A lone tyrosine sits on a strand in the middle of this site on Protein RnfH from Ectopseudomonas mendocina, with loops on either side and an arginine-rich helix further along the chain. The binder is a 93-residue minibinder. Nothing here was measured experimentally: structures and binding effects alike are computational predictions.

Target sequence: MDNPNIAIEVVYALADRQKLLRLSVPVGTTVREAALRSGMQQFFPELDLHHAPLGIFGKAVAKPEERVLEEGERVEIYRPLIADPKEVRKQRAAKAKTREEGEEPA

Starting binder: SDDDVEVQAQIVFAEEDDDYVEIRYMAVVEEDDDVYSYFGALQYDKRSGKFRPRFPLSPAPDNDEEDVARIVRRHRRKILRALERLARKWLAQ

That tyrosine, Y78, meets binder V12 and F39. Elsewhere on the binder's sheet, F13 lies against target V11, Q18, L20 and R74, while M26 and V28 reach target L81. From the binder's helix, K89 and W90 touch the target loop around A15.

The first variant, S58T/A60Q, gives a slight predicted gain. Both mutations are in a binder loop. T58 has an extra methyl group and rests against target K59, which serine only grazed. Q60 brushes target A60, while binder P61 loses its contact there. Neither mutation can be credited alone, and both pass into the current lead.

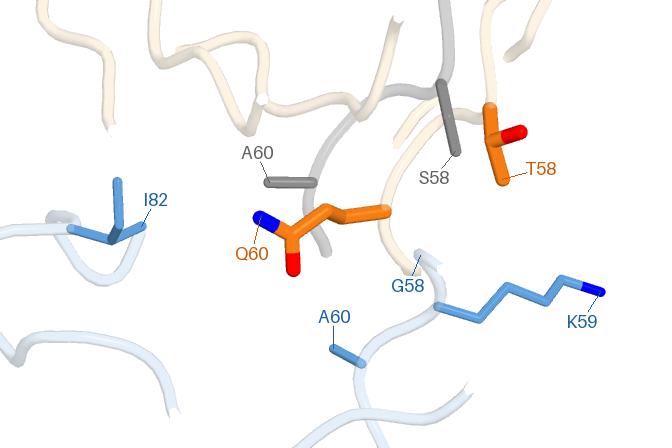
S58T/A60Q near target G58, K59 and A60, with old side chains in gray, new ones in orange and target residues in blue. The close-ups each come from a single predicted structure, whose polar contacts are dashed; only those that persist from model to model count as bonds in the text.

With Q8E/E30L/W90R, computed binding goes up slightly. On the sheet, E8 skims target R92, and L30 trades a salt bridge to R92 and contact with V88 for contact with target R89. On the helix, R90 keeps tryptophan's contacts and adds hydrogen bonds to target Q18 and the backbone of L14, A15 and R17. Arginine's several donors plausibly suit a loop with exposed carbonyls, though its contribution is not isolated. All three mutations are carried forward.

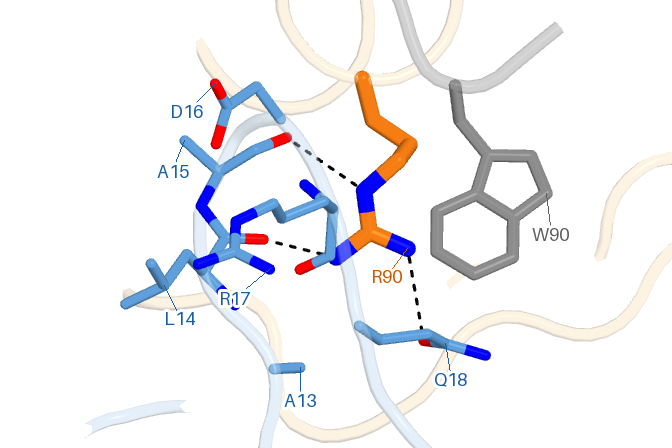
W90R beside the target stretch from A13 to Q18.

F39M, on the binder's third strand, is predicted to be deleterious. Methionine touches target G58 and Y78 just as phenylalanine does, so the local contacts do not explain the loss. A rigid ring may fit these surroundings better, and binder R90 also loses some of its hold on target R17 and Q18.

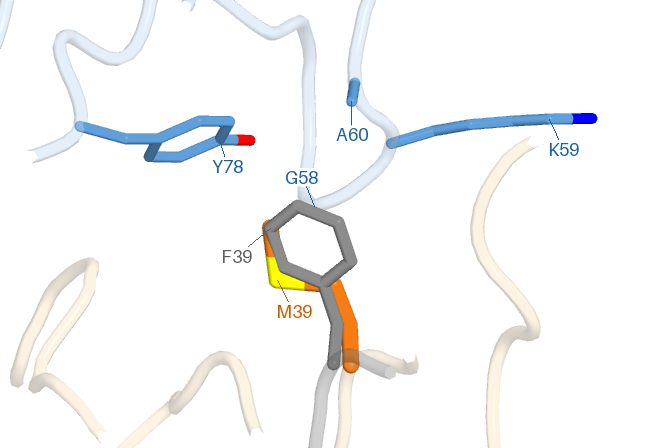
F39M with target G58, K59, A60 and Y78.

Reverting a second-strand position with L30E leaves computed binding about the same. Glutamate gives up leucine's contact with target R89 and recovers the salt bridge to R92. Either way of meeting the target helix seems acceptable, and the current lead keeps L30.

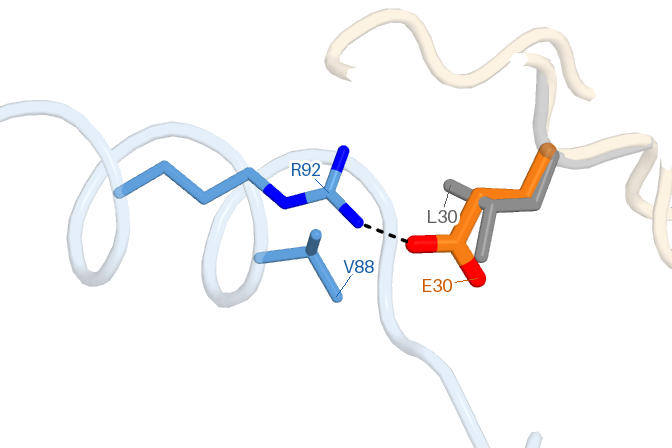
L30E near target V88 and R92, with the old binder laid onto the new pose.

E8Q/A14V/F39Q is predicted to be neutral. Q8 settles against target I82, and V14 keeps a backbone hydrogen bond to target Q18, which needs no particular side chain. Q39 stays against target G58 and Y78 and hydrogen-bonds to both. Binder I11, L86 and R90 each lose a contact with target A15, however, so gains and losses may cancel. The variant is not kept.

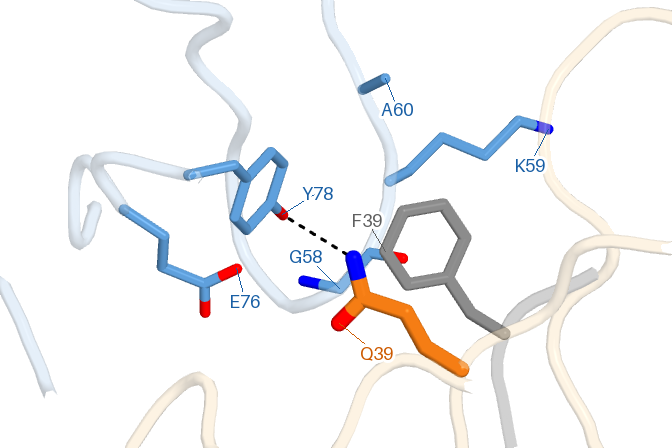
F39Q among target G58, K59, A60, E76 and Y78.

E8Q/F13D/R90W brings a large predicted loss. The binder can no longer be placed reliably on the target, so there are no new contacts to read. Because Q8 and W90 were both present in the starting design, suspicion falls on F13D. It replaces a first-strand ring lying against target V11, Q18 and R74 with a short, charged group that is costly to bury.

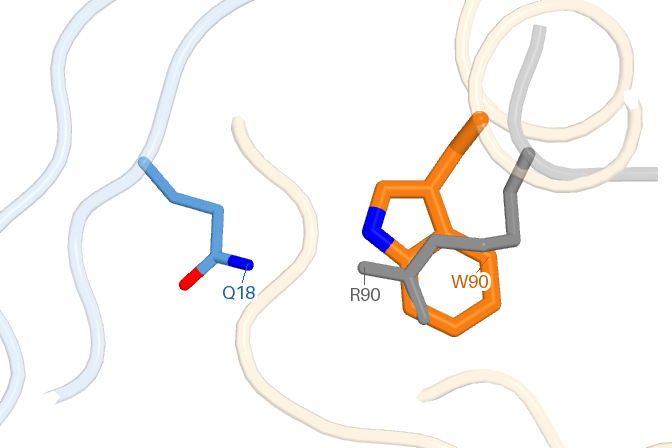
R90W and target Q18, with the old binder laid onto the new pose.

For Q10E/F39Q, the predicted effect is negative. On the first strand, E10 gains a salt bridge to target R79 but loses glutamine's hydrogen bond to that residue's backbone. Q39 again hydrogen-bonds to target G58 and Y78. The pose shifts, and binder F13 loses target Q18 and R74. The backbone bond may help align the binder in a way that charge pairing cannot, although Q10E is not tested alone.

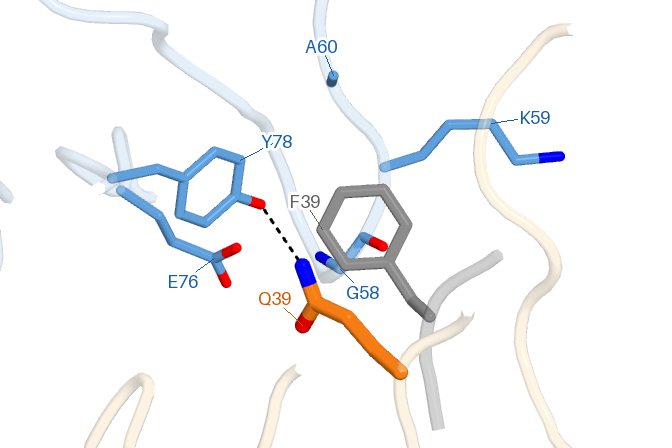
F39Q shown with target G58, K59, A60, E76 and Y78.

Computed binding goes down with M26L/F39M. On the second strand, M26 spans target Y78 and L81, whereas the shorter, branched leucine only grazes L81. M39 retains target G58 and Y78. Since F39M already gives a predicted loss by itself, leucine's share is uncertain.

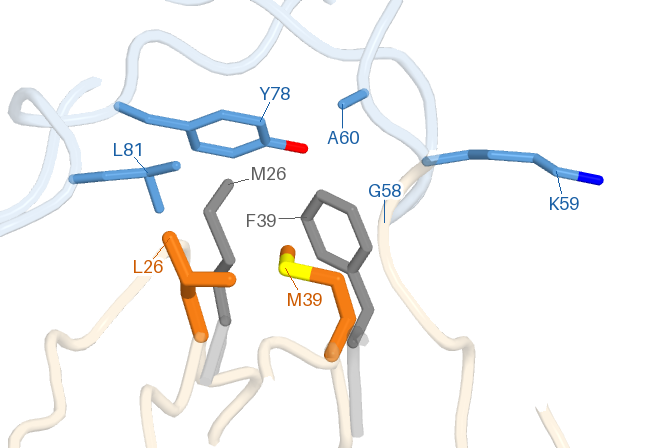
M26L/F39M near target G58, Y78 and L81.

F13L/R24H is predicted to be deleterious. H24, on the second strand, removes a positive charge from beside target R74 but makes no lasting contact of its own. L13 keeps target R74 while losing V11 and Q18. The reduced coverage may outweigh any relief from repulsion, and contacts with target A15 are lost as well.

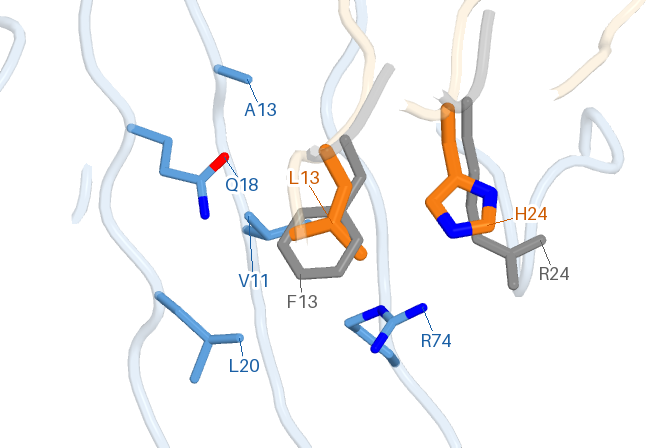
F13L/R24H facing target V11, Q18, L20 and R74.

The first-strand variant E6Y/V7F/Q10Y makes no appreciable difference to computed binding. Y6 exchanges a salt bridge with target R92 for contact with V88 and a hydrogen bond to the I82 backbone, while F7 finds no regular partner. Y10 preserves the bond to the target R79 backbone and also touches Y78 and L81. Losses at binder I11 and F13 may offset these additions, and the current lead stands.

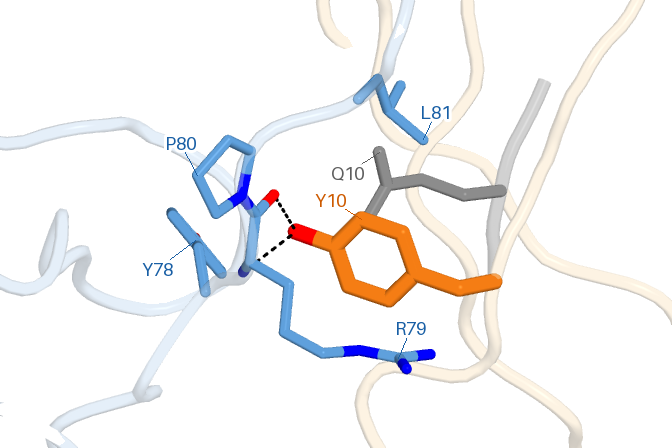
Q10Y alongside target Y78, R79, P80 and L81.

M26W/S37M/F39H results in a predicted loss. W26 adds target P53 to methionine's contacts, M37 on the third strand has only a glancing contact, as serine did, and H39 adds a hydrogen bond to the target G58 backbone. These contacts do not explain the result. The cost may lie at binder R90, which loses hydrogen bonds to target L14 and A15.

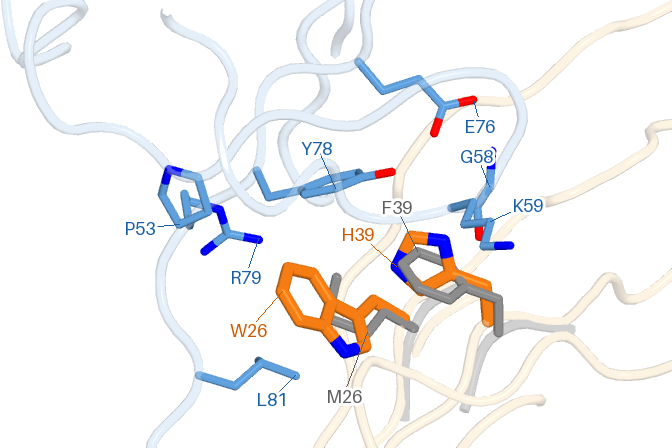
M26W/F39H with target P53, G58, Y78 and L81.

K89V, in the binder's helix, is predicted to be beneficial. Lysine touches only target A15, whereas valine meets both A15 and D16. A compact nonpolar group may sit more snugly on this loop than a flexible lysine, which formed no salt bridge with D16 despite the opposite charge. V89 joins the current lead.

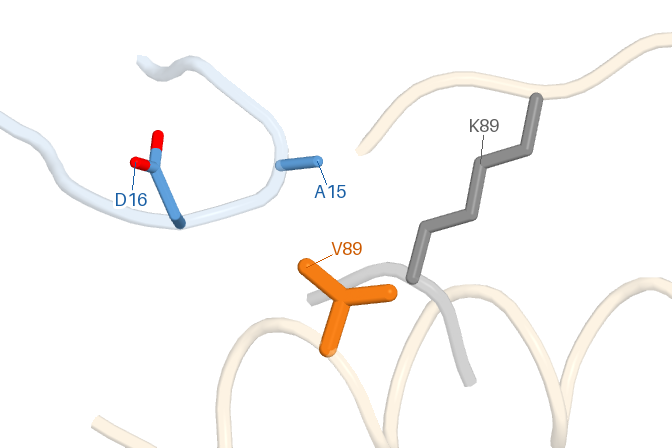
K89V next to target A15 and D16.

Against this lead, F13L/M26L/F39M is predicted to be neutral and is set aside. L13 keeps only target V11, M39 keeps only target G58, and L26 now holds both Y78 and L81. Each mutation appeared earlier in a variant with a predicted loss, and the local contacts do not explain why they are tolerated together. New contacts elsewhere, such as binder I11 with target A13, may compensate.

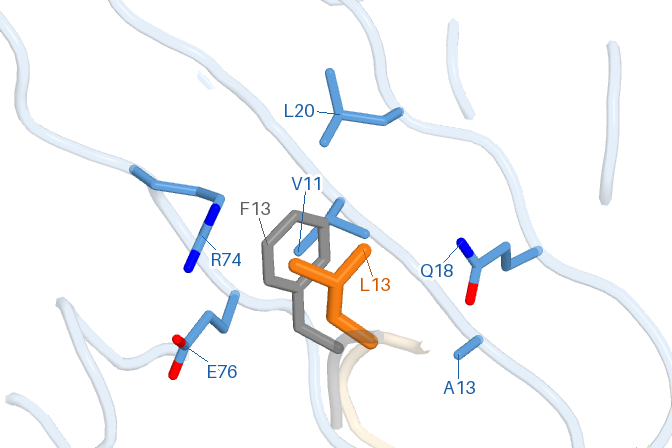
F13L with target V11, A13, Q18, L20 and R74.

When F39M alone is made in the same lead, computed binding goes down. Phenylalanine here covers target G58, K59, A60 and Y78, while methionine reaches only G58 and Y78. This supports a preference for the broad ring, though the preceding variant suggests that it depends on the other sheet residues.

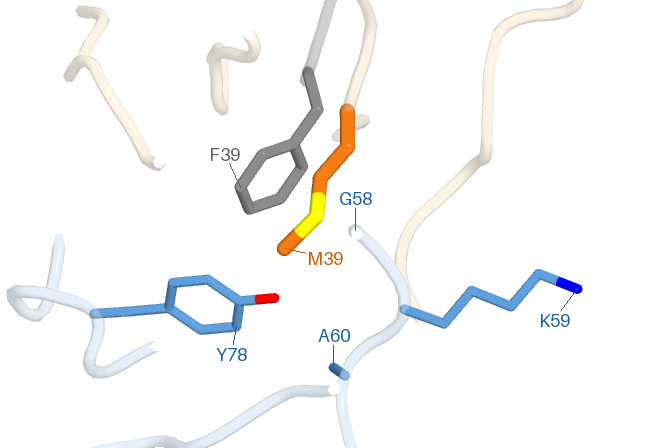
F39M beside target G58, K59, A60 and Y78.

The best design overall is Q8E/E30L/S58T/A60Q/K89V/W90R, a large predicted gain over the start, with a confidently modelled interface.

Final binder: SDDDVEVEAQIVFAEEDDDYVEIRYMAVVLEDDDVYSYFGALQYDKRSGKFRPRFPLTPQPDNDEEDVARIVRRHRRKILRALERLARVRLAQ

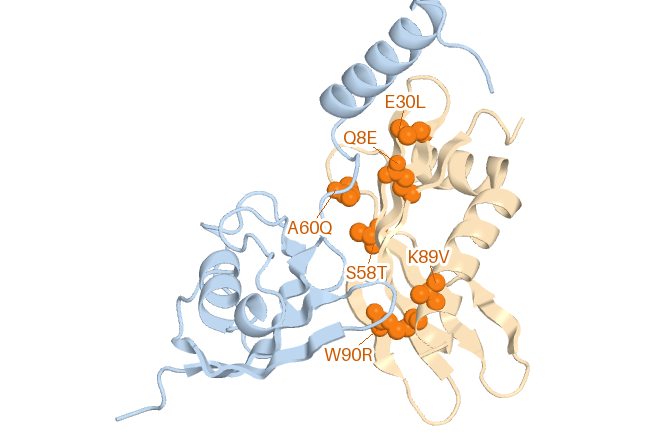
The final complex, with the target in pale blue, the binder in pale orange and side chains that differ from the start as orange spheres.

The predictions favor a binder that engages both the target's A15 loop and the surface around Y78. At the loop, they favor a compact nonpolar residue at binder position 89 and, less certainly, an arginine at 90 to donate hydrogen bonds to the backbone. On the binder's sheet, they favor phenylalanine at 13 against target V11, Q18 and R74, phenylalanine at 39 across target G58 and Y78, and a nonpolar residue such as methionine at 26 against target L81. Binder position 10 appears to want a side chain that hydrogen-bonds to the target R79 backbone, as glutamine and tyrosine do, while position 30 accepts leucine or glutamate. The changes to avoid are methionine alone at binder position 39 and, on the evidence of combined mutations, acidic residues at 10 or 13. Extra contacts bring no predicted gain in the variants that also loosen the hold on the target's A15 loop.